# Editing an antibody against a Bacillota DUF3791 protein

The target is a DUF3791 domain-containing protein from Bacillota.

Target sequence: MSEKEEILFMQTRLIRLAAEEWKLSMDKVLSLFKQAKVLDYIEKAYGIFHCEGDEAVLQDVEEYIDSKGLKIHA

Starting antibody Fv, numbered sequentially along each chain: VH: EVQLVESGGGLVQPGGSLRLSCAASGFDFEYFKIHWVRQAPGKGLEWVASIRAVGDVISYADSVKGRFTISADTSKNTAYLQMNSLRAEDTAVYYCARLLTYISEAARGLGDIFGGYWGQGTLVTVSS VL: DIQMTQSPSSLSASVGDRVTITCRASQSIKDFFAWYQQKPGKAPKLLIYSASYLQSGVPSRFSGSRSGTDFTLTISSLQPEDFATYYCQQKRGSPVTFGQGTKVEIK

The two are predicted to dock like this:
Amino acid sequence: MSEKEEILFMQTRLIRLAAEEWKLSMDKVLSLFKQAKVLDYIEKAYGIFHCEGDEAVLQDVEEYIDSKGLKIHA
Amino acid sequence: EVQLVESGGGLVQPGGSLRLSCAASGFDFEYFKIHWVRQAPGKGLEWVASIRAVGDVISYADSVKGRFTISADTSKNTAYLQMNSLRAEDTAVYYCARLLTYISEAARGLGDIFGGYWGQGTLVTVSS
Amino acid sequence: DIQMTQSPSSLSASVGDRVTITCRASQSIKDFFAWYQQKPGKAPKLLIYSASYLQSGVPSRFSGSRSGTDFTLTISSLQPEDFATYYCQQKRGSPVTFGQGTKVEIK
Repeated sequence: MSEKEEILFMQTRLIRLAAEEWKLSMDKVLSLFKQAKVLDYIEKAYGIFHCEGDEAVLQDVEEYIDSKGLKIHA
Repeated sequence: EVQLVESGGGLVQPGGSLRLSCAASGFDFEYFKIHWVRQAPGKGLEWVASIRAVGDVISYADSVKGRFTISADTSKNTAYLQMNSLRAEDTAVYYCARLLTYISEAARGLGDIFGGYWGQGTLVTVSS
Repeated sequence: DIQMTQSPSSLSASVGDRVTITCRASQSIKDFFAWYQQKPGKAPKLLIYSASYLQSGVPSRFSGSRSGTDFTLTISSLQPEDFATYYCQQKRGSPVTFGQGTKVEIK
């Protein structure tokens, strides 16, 4: 499995996990991820994220979104 | 060998400013979250701020928001803490650190690579 | 904010004793938890990460466990070099928070 495929799988898992953990619709999660460019962030940080596990990555993504001035729960 | 070296501490009057530096070596600086953690004399550890250069992810403790600014220069592998409007309660030893709290089961055993490392600390004294 | 309540604040023990230090999180933090050791005049040193995993170079007499929001550091047989202050730390949420510390002193 190529690294690009592994990154895509993590991005997909994080979208699902965010919807579940934040109790948001998939559409709201995708909109937020687009606004903050979360998928790009996951790709850039993959070297660390693949060692942390999905729940830790989601917590990091929450902090990242907050640092961009966006609110997960408005 | 992972090393973090703080500098820039000293004596400053209330309302003054000081800039701390954290020079990093032995790891891919831009990918790791760098933290500032302080310890007042005889007291416990208090987290201050963090930055991950990848993504420009910055966070602050409420006690320092609006007064302190964390930044990084990846060309120099150095993080900075600009401290403005200093108060007596900011008196502390300031550490820069990589904080290792959790890694996945599959990556366990790589603690040396992703391990938690702290600098020696630099003393900031805010006093008239 | 997630509060970390550490107990006891200090304890006295003899070499060879089994020592237990606890830390309680104010809400679920899963395994996003670490233990640190700090000696006077020195920076903290990581002992345990992911609640129960020993950092490389840490003696096996140290162990960590979690039950819900309760975290335990155990030293199975206290050695002279273990007299220090111990801190717990969480990073499930922002801000990162530490317990207030436990000073382990020689009896």

All structures and outcomes here are computed predictions, not experimental measurements.

## Around target Y41 and I48

The first mutant is heavy R52->M/light G93->Y. Heavy R52, in CDR-H2, lies against target Y41, hydrogen-bonds to it and forms a salt bridge with target D60. Light G93, in CDR-L3, only grazes target Q59. The mutant's predicted affinity rises far above the starting design's, making it the baseline for further edits.

Heavy M52 keeps the packing without the polar bonds, and light Y93 finds no stable contact. Methionine may suit this site because it avoids the cost of partly burying a charge, though this mutant alone cannot separate the edits.

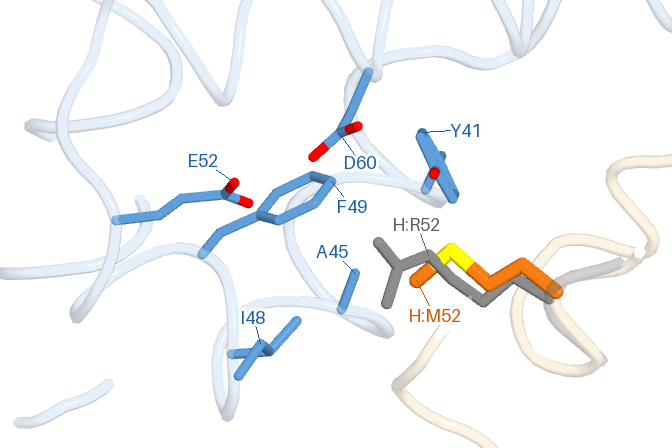
Heavy R52->M near target Y41, I48 and D60, with the old side chain gray, the new one orange and target residues blue. These views use one predicted model apiece and draw its polar contacts as dashes; the text follows the consensus of the predictions, so the two can differ.

Next comes heavy Y31->R/Y102->F. Y31, in CDR-H1, rests on target A45 and I48, and Y102, in CDR-H3, on target E55 and A56. The computed outcome is a large loss of binding, so the baseline stays.

Heavy R31 trades its packing for a hydrogen bond to the backbone of target K44, while heavy F102 touches target E52 and A56. Uncovering the nonpolar patch at target I48 is a plausible cost, but either edit could contribute.

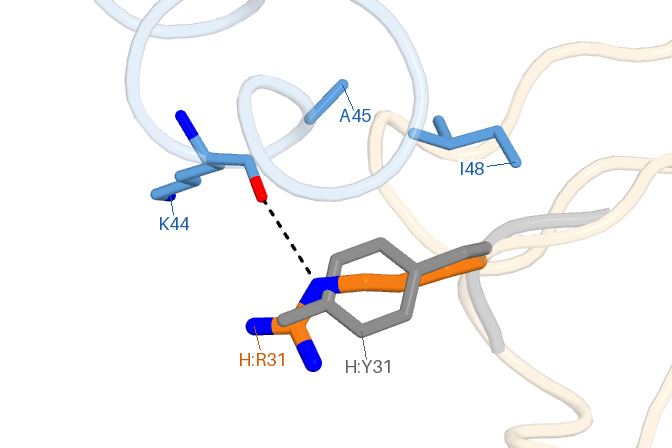
Heavy Y31->R beside target K44, A45 and I48.

Heavy V54->I/I58->L alters CDR-H2, where V54 touches target Y41, K44 and A45, and I58 just reaches target S67. Predicted verdict: neutral, and neither edit is kept.

Both new side chains meet the same target residues as before, consistent with conservative exchanges of aliphatic groups.

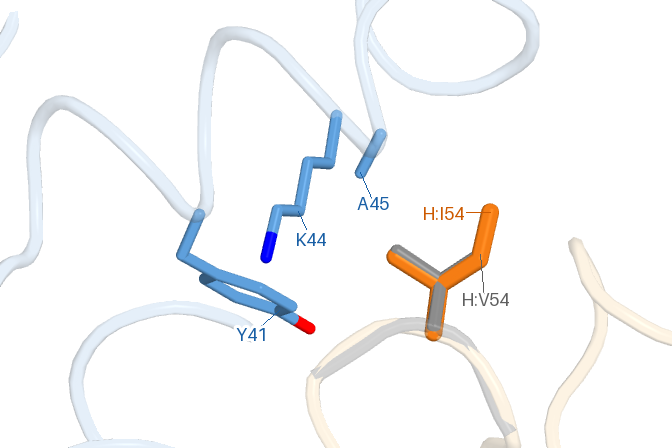
Heavy V54->I beside target Y41, K44 and A45.

Heavy V57->M/F114->Y replaces a CDR-H2 valine touching target Y41, E63 and Y64, and a CDR-H3 phenylalanine covering target I48, C51 and E52. Predicted affinity sinks far below the baseline, and the pair is dropped.

Heavy M57 retains only target Y64, and heavy Y114 loses target E52. The longer methionine may fit poorly, or the added hydroxyl may disturb a largely nonpolar contact.

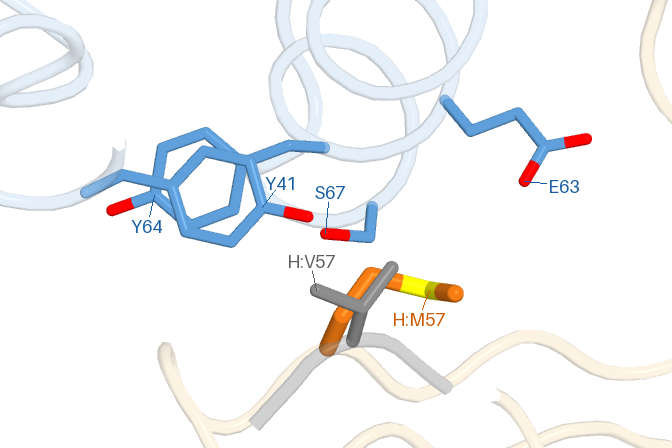
Heavy V57->M among target Y41, E63, Y64 and S67.

In heavy F32->K/V54->F, the old CDR-H1 phenylalanine sits on target I48, and the valine on target Y41, K44 and A45. The modelled result is a large loss of binding, leaving the baseline unchanged.

The mutant cannot be placed reliably on the target, so its contacts are unknown. A charge beside target I48 and a bulky ring at heavy position 54 are both possible causes.

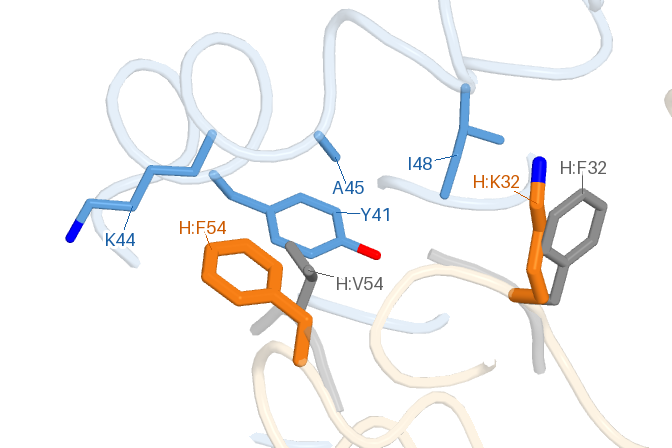
Heavy F32->K/V54->F with target Y41, K44, A45 and I48.

## CDR-H3 and target C51 to A56

Heavy S104->Y replaces a serine that touches target G53 and hydrogen-bonds to the backbone of target E52 through both its backbone and its hydroxyl. Predicted verdict: a loss, so serine stays.

The tyrosine lies against target C51, E52 and G53, and its backbone bond shifts to C51. Elsewhere, heavy Y31 loses target A45 and I48, suggesting that accommodating the ring displaces other parts of the antibody.

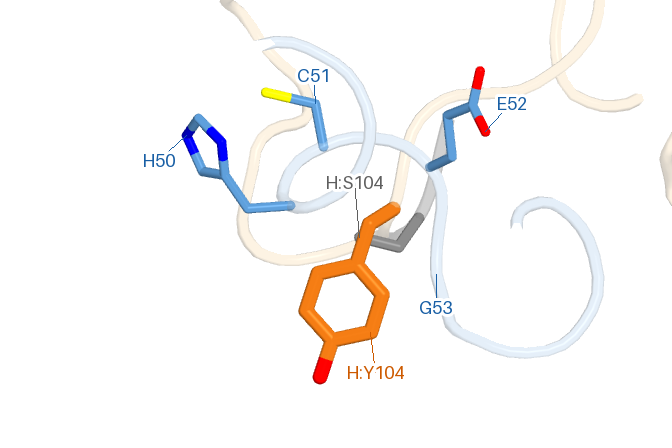
Heavy S104->Y near target C51, E52 and G53, with the old binder overlaid on the new pose.

Heavy F32->H/Y102->G changes the ring on target I48 and removes the ring on target E55 and A56. Affinity is expected to stay about level with the baseline, which is retained.

Heavy H32 still covers target I48. Heavy G102 hardly reaches target A56, but light F32 now contacts that residue, and heavy S59 gains a hydrogen bond to target E63. The heavy Y102 ring may be dispensable, or these gains may offset its removal.

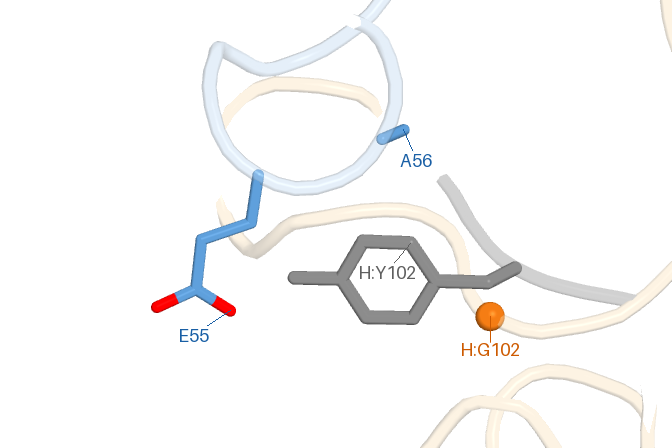
Heavy Y102->G beside target E55 and A56.

## CDR-H2 and target D60 to K68

Heavy G55->S adds a side chain where the glycine backbone hydrogen-bonds to target K68. The predicted outcome is a large loss of binding, and the edit is discarded.

No trustworthy bound arrangement emerges. Glycine can adopt backbone angles that strain other residues, and this loop may depend on them.

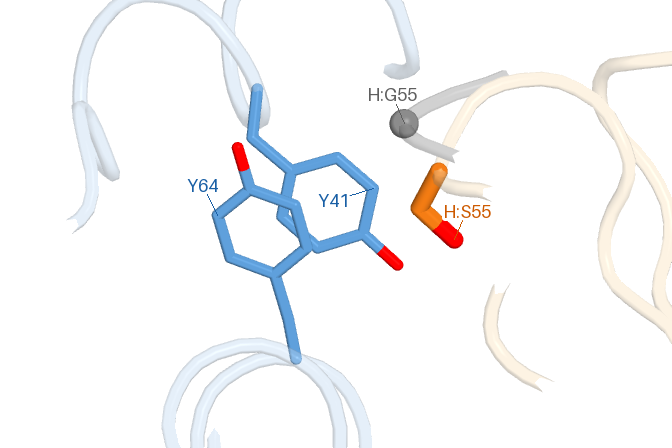
Heavy G55->S near target Y41 and Y64.

Heavy G55->K puts a long, charged side chain on the same backbone that bonds to target K68. Computed verdict: a large loss, so glycine remains.

Again the complex is too uncertain to read. Since small serine and long lysine both fare badly, losing glycine itself is the likelier problem.

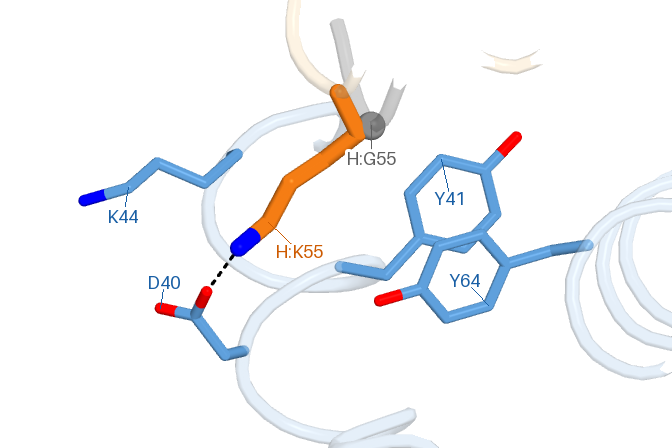
Heavy G55->K near target D40, Y41, K44 and Y64.

Heavy V57->N introduces an amide where valine meets target Y41, E63 and Y64. Modelled affinity falls below the baseline, and valine is kept.

Asparagine hydrogen-bonds to target Y41 and D60 and still touches Y64, but neither it nor heavy M52 now packs against target Y41. Methionine at heavy position 57 also lost contact with that ring, so close nonpolar fit seems more valuable here than new hydrogen bonds.

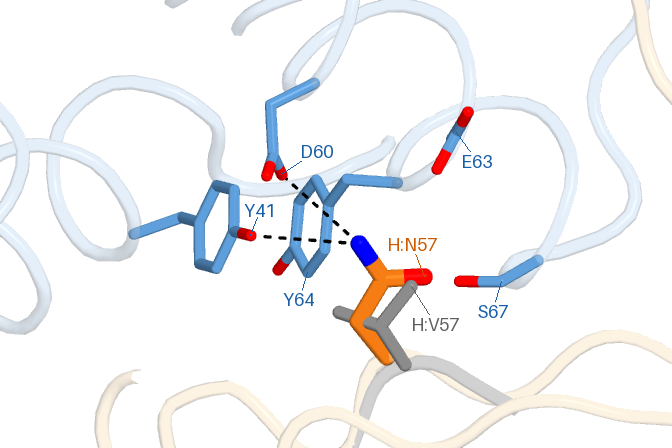
Heavy V57->N among target Y41, D60, E63 and Y64.

## The CDR-H3 rim near target C51

Heavy I103->F/S104->D changes an isoleucine that skims target E52 and the serine bonded to that residue's backbone. The computed outcome is a large loss of binding, and both edits are set aside.

There is no dependable model of the contacts. Aspartate may be repelled by target E52 and E55, and it lacks serine's donor hydroxyl, although the new ring could also interfere.

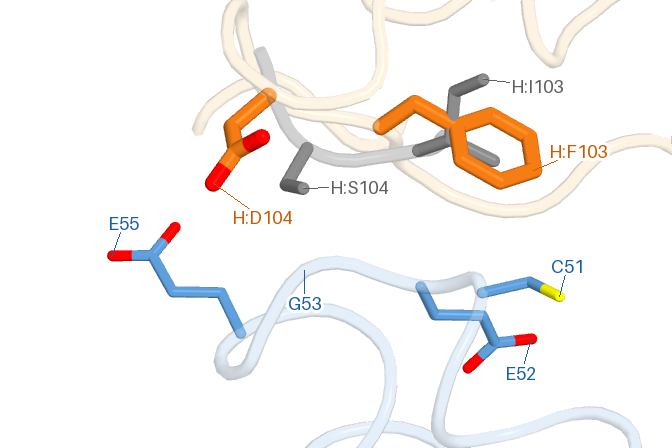
Heavy I103->F/S104->D with target C51, E52, G53 and E55.

Heavy L110->R replaces a leucine in marginal contact with target C51. Predicted verdict: a gain, and this mutant becomes the baseline.

Arginine touches target C51 just as lightly, so the contacts do not explain the result. Longer-range attraction to this acidic surface is one possibility.

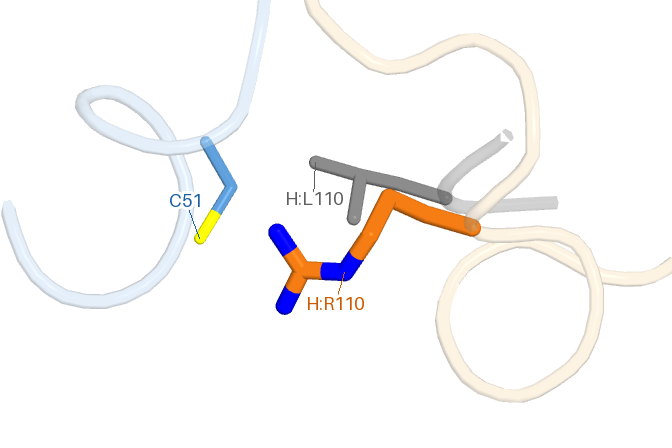
Heavy L110->R near target C51.

## Between target Y41 and D60

In heavy V54->I/I103->M, the baseline's valine touches target K44 and A45, while its I103 has no consistent partner. Predicted affinity rises above the baseline, and both edits are carried forward.

Heavy I54 also reaches target Y41, and heavy M103 remains without a stable contact. Heavy S104 gains a hydrogen bond to the backbone of target E52, and light R92 gains bonds to target Q59. Fuller packing may help, but heavy V54->I was neutral alongside I58->L on an earlier baseline, so it cannot take sole credit.

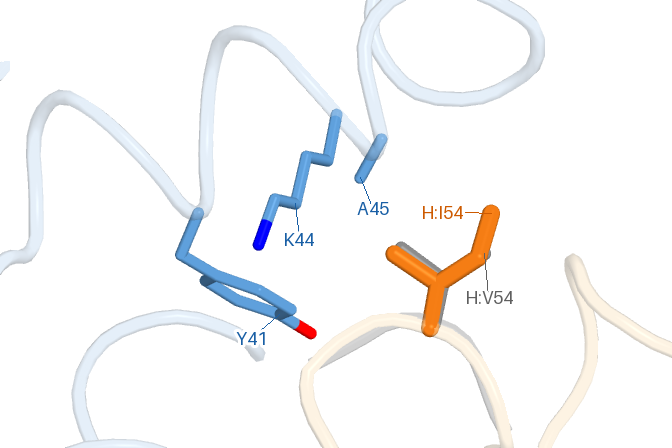
Heavy V54->I with target Y41, K44 and A45.

Heavy K33->Q neutralizes a CDR-H1 lysine that forms salt bridges with target D60 and E63. The expected outcome is a loss of binding, so lysine stays.

Glutamine manages only a hydrogen bond to target E63, which suggests that these acidic residues favor a positively charged partner here.

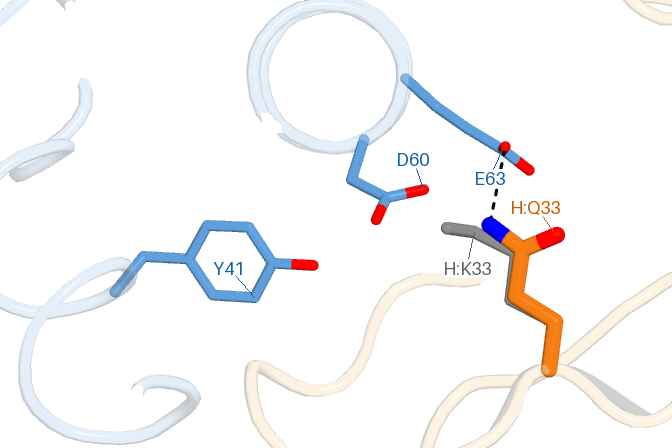
Heavy K33->Q near target Y41, D60 and E63.

Heavy M52->R restores the original arginine where methionine leans on target Y41. Computed verdict: a large loss, and the baseline holds.

Arginine recovers its hydrogen bond to target Y41 and salt bridge with D60, but target E52 loses its hydrogen bond from heavy S104 and its packing with heavy A107. Because light Y93 is unchanged, this mutant isolates the preference for methionine. Burying and accommodating arginine probably costs more than its polar bonds repay.

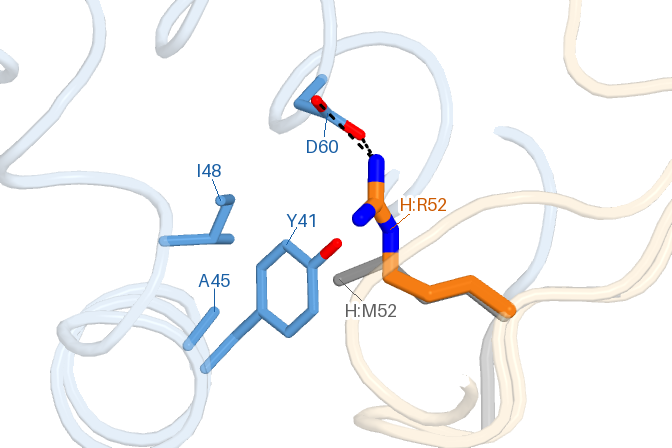
Heavy M52->R near target Y41, A45, I48 and D60.

## The whole interface

The best design carries heavy R52->M/V54->I/I103->M/L110->R and light G93->Y. It is predicted to bind far better than the start, with a confidently modelled interface.

Its sequence: VH: EVQLVESGGGLVQPGGSLRLSCAASGFDFEYFKIHWVRQAPGKGLEWVASIMAIGDVISYADSVKGRFTISADTSKNTAYLQMNSLRAEDTAVYYCARLLTYMSEAARGRGDIFGGYWGQGTLVTVSS VL: DIQMTQSPSSLSASVGDRVTITCRASQSIKDFFAWYQQKPGKAPKLLIYSASYLQSGVPSRFSGSRSGTDFTLTISSLQPEDFATYYCQQKRYSPVTFGQGTKVEIK

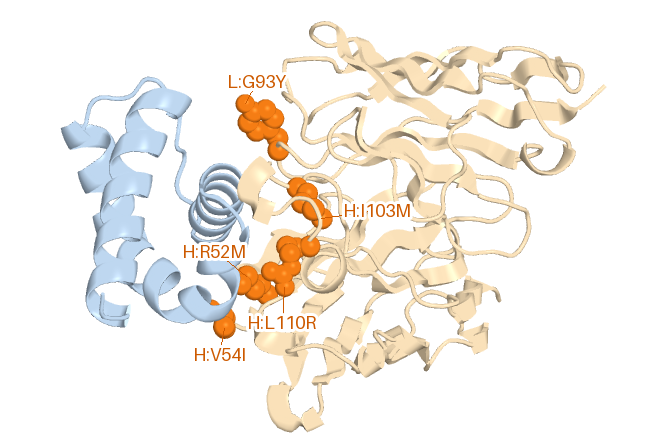
The final complex, with the target pale blue, the antibody pale orange and side chains that differ from the start as orange spheres.

The predictions favor nonpolar packing around target Y41, supplied by methionine at heavy 52, isoleucine or valine at heavy 54 and valine at heavy 57, with glycine retained at heavy 55. They also favor rings over target I48, supplied by heavy Y31, F32 and F114. That evidence comes from paired edits, and histidine appears tolerated at heavy 32.

Along the acidic surface, the models prefer lysine at heavy 33 facing target D60 and E63, a small serine at heavy 104 beside the backbone of target E52, and arginine at the peripheral heavy 110. Light K30 and R92 add salt bridges to target E21 and E62 respectively, though neither position is tested.

The choices to avoid are arginine at heavy 52, any replacement tried at heavy 55, asparagine at heavy 57, bulk at heavy 104 and loss of charge at heavy 33. Against this target, a new polar bond is not predicted to pay when it comes at the expense of existing packing.